Tuning a helical minibinder against a PEP-CTERM protein

The starting design is a helical minibinder of 89 residues, and the model finds no reliable way to seat it on its target, a PEP-CTERM sorting domain-containing protein from Albitalea terrae. None of these binders has been made or assayed, so every structure and outcome is computed rather than measured.

Target sequence: MACTGSRRVRSWVVGAAFAALGVAAAPAQASTFWLGDVSSPKTLSWSRSGLLGPFDDHLLFTVTSSQPLVFSGFVSTGISRRSFILDMEGDLLQSDGSVLEAGDAQTVFTPEGWPSRDISFASFSLASGSYVLRIHGTETSAFPDVPITGQYTGTVSFAPVPEVQTWAMLLVGLAAVGWLRAWRGKTR

Starting binder sequence: SNREELLELVKRLIDEMAKKLGPEYARRIELLRQLYENAKNNPDALVSAVRAFIEAAEEVAKSSGKYEEFKEYIEEVEKKLEKVEAELQ

Each round makes one or more substitutions in the running best, initially the starting design, and compares the variant with it.

Round 1. What happens when the binder changes Lys11 to Asp in helix 1 and Ala56 to Val in helix 3?

Result: The predicted effect is strongly positive, and the variant becomes the running best. The binder now has a well-defined placement, with Val56 resting against the target's Trp114, while Asp11 makes no lasting contact with the target. Valine offers an aromatic ring more nonpolar surface than alanine does, which makes it the easier explanation. The substitutions arrive together, however, and an indirect benefit from reversing the charge at position 11 cannot be excluded.

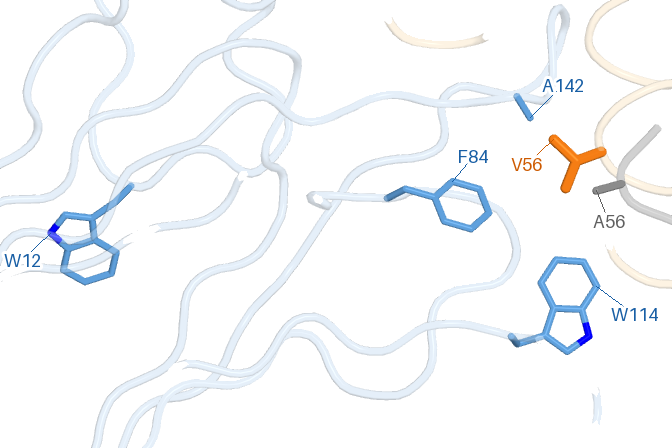
Ala56 to Val, with the old side chain in gray, the new one in orange, and target residues Trp12, Phe84, Trp114 and Ala142 in blue. Only one of the repeated predictions is pictured each time, with dashes for its possible hydrogen bonds; the discussion ignores those that don't recur across predictions.

Round 2. How does the binder fare with Ala52 to Asn, in helix 3?

Result: It is far less likely to bind, by the model, and Ala52 stays. The alanine lies against the target's Gly113 and Trp114. Asparagine keeps only the tryptophan contact, and the binder shifts, bringing its Leu31, Leu35 and Asn38 against the target's Thr140, Leu86 and Thr107, respectively. Glycine has no side chain and lets a helix come very close, so a larger, polar residue probably spoils a snug fit. The new contacts elsewhere do not compensate.

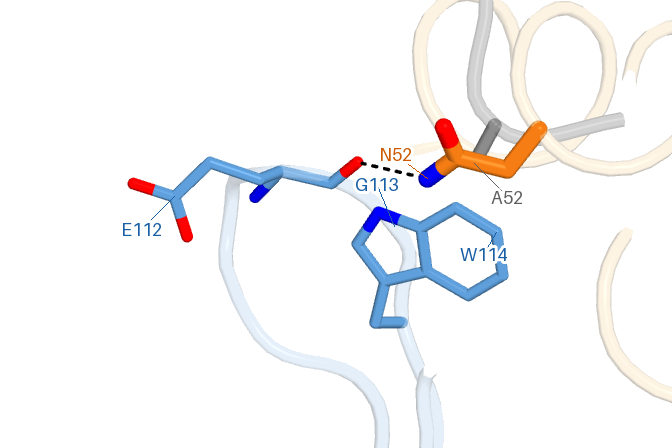
Ala52 to Asn, beside target residues Glu112, Gly113 and Trp114.

Round 3. What comes of pairing Arg28 to Asn with Gln34 to Met, both in the binder's helix 2?

Result: The pair is computed to be unfavorable and is dropped. Asn28 preserves the hydrogen bond that arginine makes to the backbone of the target's Ser141. Binder position 34 leaves the target's Leu86 for Thr107 and Phe109, and the binder's Arg27 gains a contact with target Thr140. Giving up Leu86 may be the cost, but the effects of the two substitutions cannot be separated.

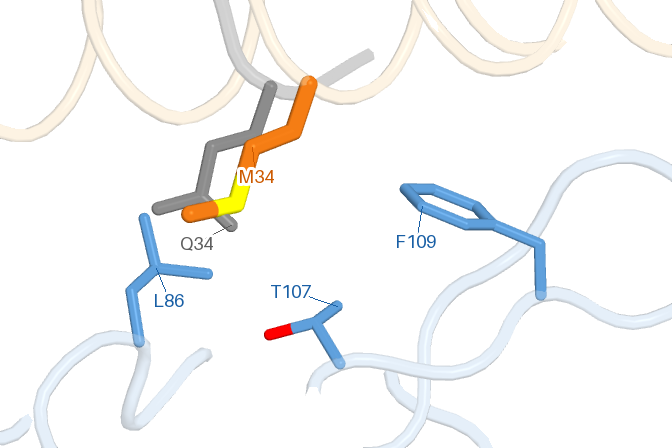
Gln34 to Met, with target residues Leu86, Thr107 and Phe109.

Round 4. What if the binder takes Met17 to Phe in helix 1 and Arg28 to Phe in helix 2?

Result: The calculation strongly disfavors the variant, and neither substitution is kept. In the running best, Met17 has no stable contact with the target, and Arg28 hydrogen-bonds to the backbone of target Ser141. With both phenylalanines, the binder can no longer be placed reliably. A rigid ring at 17 could disturb the binder's own packing, or one at 28 could upset the interface, and this round alone cannot say which.

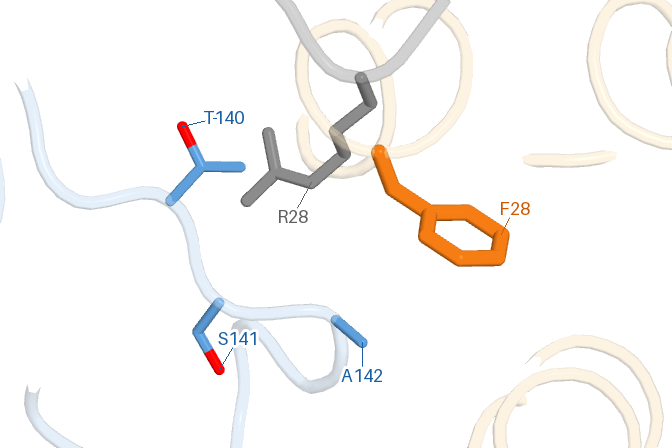
Arg28 to Phe, near target residues Thr140, Ser141 and Ala142.

Round 5. How does Ala52 to Asn behave alongside Ser63 to Tyr, farther along the binder's helix 3?

Result: The modelled interface deteriorates sharply, leaving the running best unchanged. Asn52 still touches the target's Trp114 and hydrogen-bonds to the backbone of Glu112, but loses Gly113. Tyr63 keeps serine's contact with the target's Pro144 and also meets Asp145, hydrogen-bonding to its backbone and side chain. The binder shifts, and its Leu31 reaches target Thr140. Added hydrogen bonds need not pay, since polar groups must give up water to form them, and here they seem unable to offset a disturbed fit.

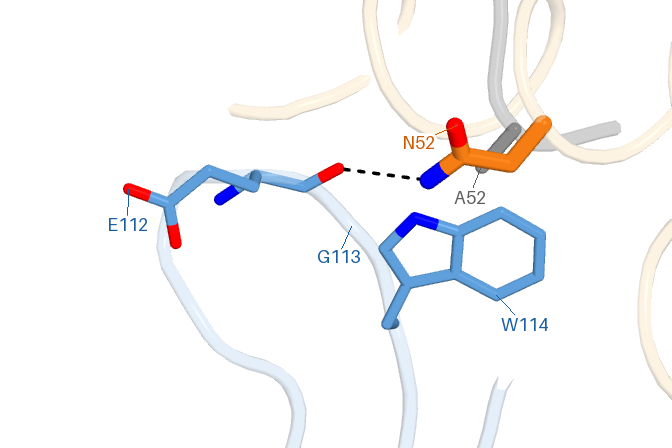
Ala52 to Asn, shown with Glu112, Gly113 and Trp114 of the target.

Round 6. What does Leu31 to Val do in the binder's helix 2?

Result: The modelled interface improves, and Val31 joins Asp11 and Val56 in the running best. Leucine touches the target's Phe84, whereas valine nestles among Phe84, Leu86 and Thr140. The binder's Arg27 also picks up target Thr140. The shorter side chain, branched close to the backbone, plausibly lets helix 2 settle more evenly on this largely nonpolar patch.

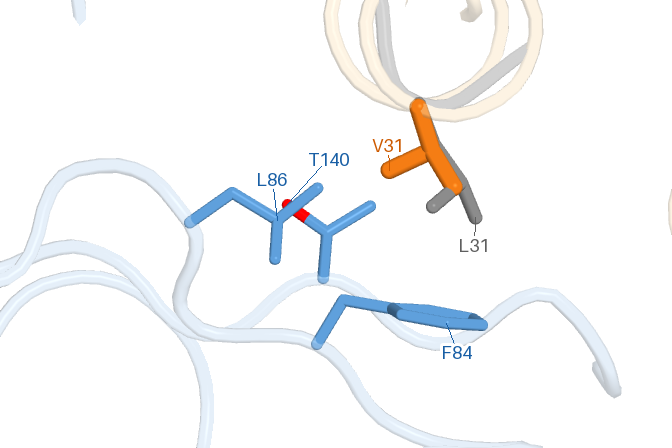
Leu31 to Val, with the old binder laid onto the new pose, among target residues Phe84, Leu86 and Thr140.

Round 7. What is the effect of Ser63 to Tyr by itself, in the binder's helix 3?

Result: The predicted effect is strongly negative, so serine remains. Tyrosine trades the target's Pro144 for Phe143 and Asp145, and the binder moves. Its Arg28 gains target Ala142 and Pro144, and its Ala49 gains Phe109. Meanwhile its Arg27 stops packing against target Thr138 and Thr140, and its Val31 loses Leu86. The bulky ring appears to lever the binder out of a better arrangement, with consequences that reach the neighboring helix.

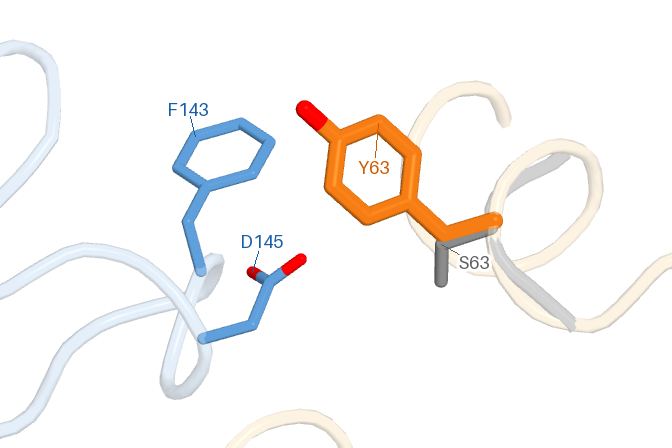
Ser63 to Tyr, with the old binder superimposed on the new pose, beside target residues Phe143 and Asp145.

Round 8. What follows from Ala45 to Glu in a binder loop, together with Ala52 to Leu in helix 3?

Result: This variant is much less likely to bind, by the model, and is set aside. Beforehand, Ala45 only grazes the target's Pro111, while Ala52 sits against Gly113 and Trp114. Afterward, no dependable placement emerges. Crowding by leucine would agree with round 2 and suggest that size matters at 52 even for a nonpolar residue, although the new charge at 45 may contribute.

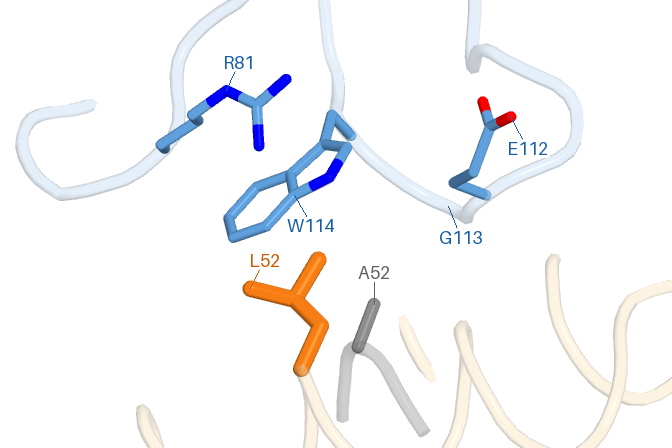
Ala52 to Leu, with target residues Arg81, Glu112, Gly113 and Trp114.

Round 9. How does the binder respond to Asn38 to His in helix 2 plus Ala52 to Thr in helix 3?

Result: The combination is computed to be highly unfavorable, and the running best stands. The original residues lie on the same stretch of the target, Asn38 against Phe109 and Ala52 against Gly113 and Trp114. With both enlarged, the binder's position becomes uncertain. There may be too little room along this stretch, though either substitution could be responsible.

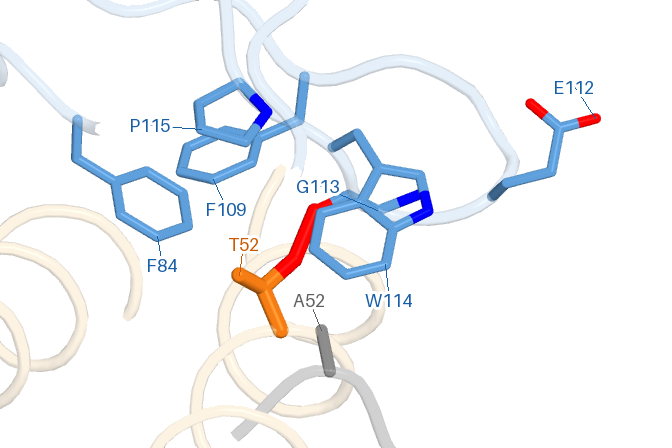
Ala52 to Thr, among target residues including Phe109, Gly113 and Trp114.

Round 10. What about Glu55 to His, alone, in the binder's helix 3?

Result: It is heavily disfavored by the calculation, and Glu55 is retained. Glutamate lies against the target's Trp114, and with histidine the model cannot settle on a binding arrangement. A charged residue can pack through its methylene groups while its tip stays in water, which a stiffer imidazole may fail to reproduce. Losing the negative charge, or glutamate's preference for helices, could also matter.

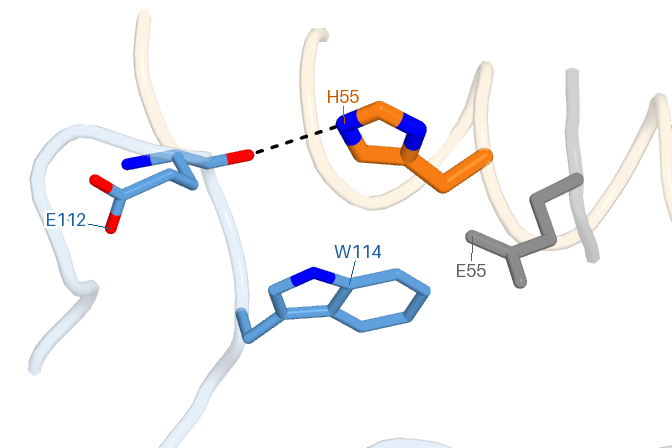
Glu55 to His, next to target residues Glu112 and Trp114.

Round 11. Where do Asn38 to Met in helix 2 and Ser63 to Tyr in helix 3 take the binder?

Result: The predicted effect is large and negative, and both are discarded. Asn38 and Ser63 touch the target's Phe109 and Pro144, respectively, but the variant has no trustworthy placement. Because Tyr63 is already strongly disfavored alone, this round says little about methionine at 38.

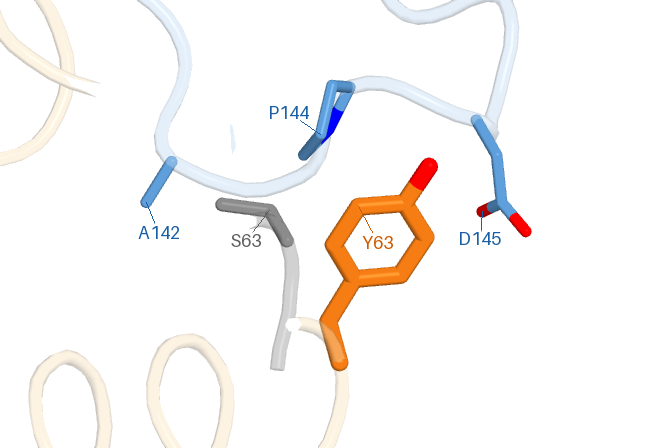
Ser63 to Tyr, near target residues Ala142, Pro144 and Asp145.

Round 12. What happens with Val31 to Leu in the binder's helix 2 and Ala52 to Thr in helix 3?

Result: The modelled interface deteriorates, so Val31 and Ala52 stay. Leu31 touches the same target residues as valine. Thr52 exchanges alanine's packing for a contact with target Phe84 and a hydrogen bond to the Gly113 backbone. As the binder shifts, its Leu35 gains target Leu86 and Phe109, and its Asn38 gains Thr107, but its Arg27, Ser48 and Val56 lose their packing against Thr140, Glu112 and Trp114, respectively. Threonine may be displacing helix 3, yet reversing the favorable substitution of round 6 could itself account for the decline.

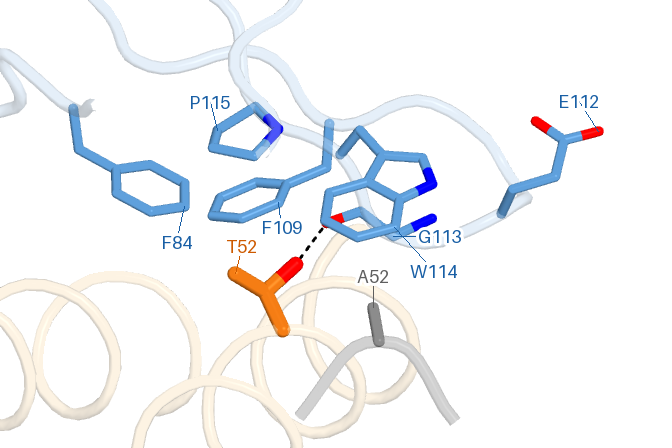
Ala52 to Thr, with target residues including Phe84, Glu112, Gly113 and Trp114.

Round 13. How does Arg28 to Phe, in the binder's helix 2, fare on its own?

Result: The predicted effect is about neutral, and the running best keeps Arg28. The hydrogen bond to the backbone of target Ser141 gives way to ring packing against Thr140, Ser141 and Ala142, with a shift of the binder. One kind of contact apparently makes up for the other. This points toward Phe17, or the combination, as the trouble in round 4, although that variant also has leucine at 31.

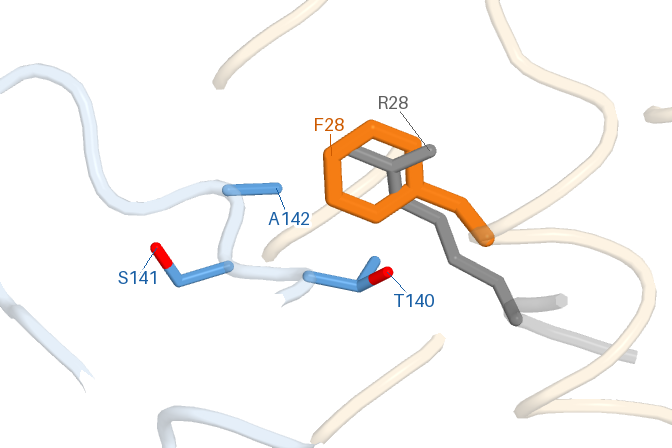
Arg28 to Phe, alongside Thr140, Ser141 and Ala142 of the target.

Round 14. What does the model make of Ala49 to Met, in the binder's helix 3?

Result: Binding is predicted to be far less likely, and alanine is kept. Ala49 just brushes the target's Gly113, and with methionine the binder has no clear seat. A light contact does not necessarily mark a space waiting to be filled. Position 49 is about one helical turn from 52, and probably shares its lack of clearance.

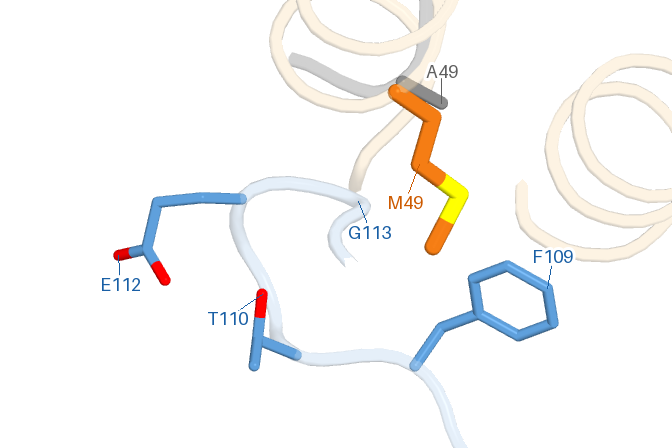
Ala49 to Met, with target residues Phe109, Thr110, Glu112 and Gly113.

Round 15. What if neighbors in the binder's helix 2 change together, Ala26 to Ile and Arg27 to Thr?

Result: The pair is disfavored by the calculation and is not carried forward. Position 26 makes no persistent target contact in either form. Arg27 forms a salt bridge with the target's Asp87 and lies along Thr138 and Thr140, whereas threonine reaches only Thr140, packing against it and making a hydrogen bond. Losing arginine's charge and reach is the likeliest cause, though Ile26 is not tested separately.

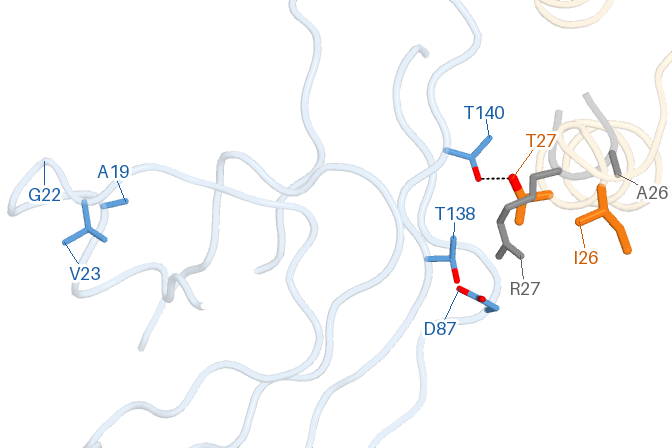
Arg27 to Thr and Ala26 to Ile, with target residues including Asp87, Thr138 and Thr140.

Round 16. How do Glu30 to Ser and Gln34 to Leu, also in the binder's helix 2, turn out?

Result: They are computed to be very unfavorable, and neither is adopted. Position 30 has no consistent target contact before or after, and Leu34 touches the target's Leu86 as glutamine does. The binder nevertheless moves, its Val31 losing target Leu86 and its Arg28 gaining Ala142 and Pro144. The contacts at the substituted positions do not explain so large a decline. Serine's weaker tendency to form helices is one possibility.

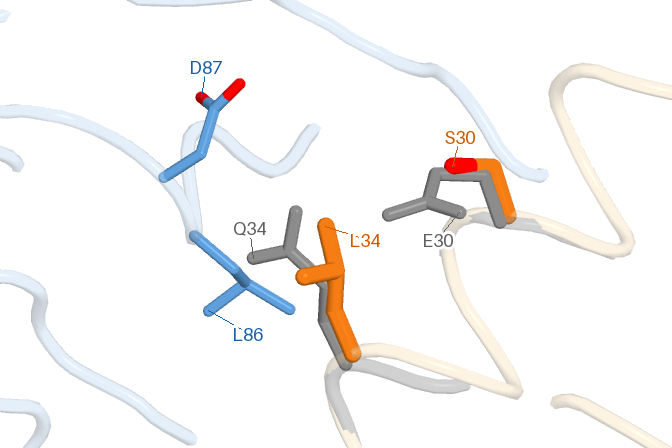
Gln34 to Leu and Glu30 to Ser, with the old binder overlaid on the new pose, near target residues Leu86 and Asp87.

Round 17. What is the outcome of Val56 to Thr, in the binder's helix 3?

Result: The modelled interface deteriorates greatly, and valine stays. Val56 rests against the target's Phe84 and Trp114, while threonine only skims Trp114 and Ala142 in a shifted complex. The two side chains have nearly the same shape, with a hydroxyl replacing a methyl group, so this aromatic site most likely calls for a nonpolar partner.

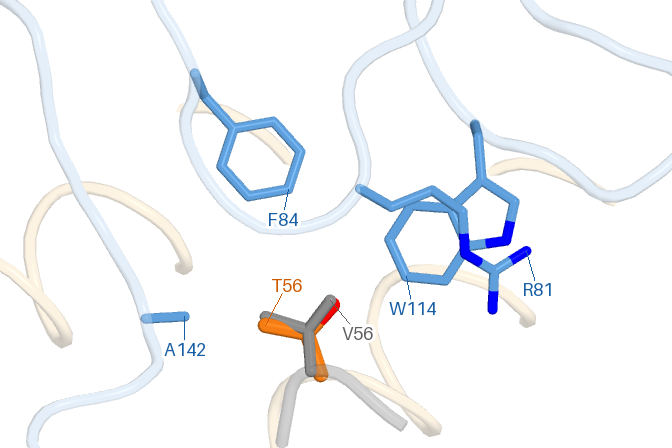
Val56 to Thr, among target residues Arg81, Phe84, Trp114 and Ala142.

The best design overall is that of round 6, carrying Lys11 to Asp, Leu31 to Val and Ala56 to Val. By the model it is far more likely to bind than the starting design, and its interface is predicted with confidence.

Final binder sequence: SNREELLELVDRLIDEMAKKLGPEYARRIEVLRQLYENAKNNPDALVSAVRAFIEVAEEVAKSSGKYEEFKEYIEEVEKKLEKVEAELQ

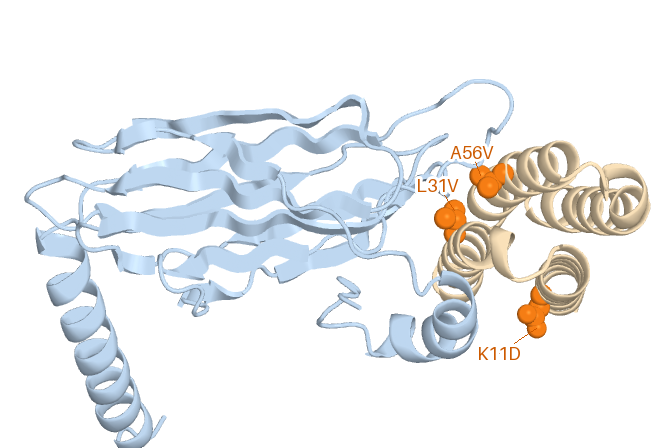
The whole final complex, with the target in pale blue, the binder in pale orange, and side chains that differ from the start as orange spheres.

The predictions favor a binder that lays helices 2 and 3 against the target's Phe84, Leu86 and Trp114, using compact nonpolar side chains. Valine is preferred to leucine at binder position 31 and to threonine at 56. Opposite the target's Gly113, they favor alanine at binder positions 49 and 52, with Glu55 beside target Trp114.

Around this center, the favored design has Arg27 paired with target Asp87, Gln34 on Leu86, Asn38 on Phe109 and a small Ser63 on Pro144, although the evidence for positions 27, 34 and 38 comes only from paired substitutions. Binder position 28 accepts either arginine or phenylalanine. The binder's Ser48 meets target Glu112, its Glu59 meets Ala142 and Phe143, and its Val60 meets Ala142, but alternatives there are untested. The predictions argue against added bulk at 49, 52 and 63, histidine at 55 and a polar group at 56, and against assuming that extra contacts are a gain when the binder has to move to make them.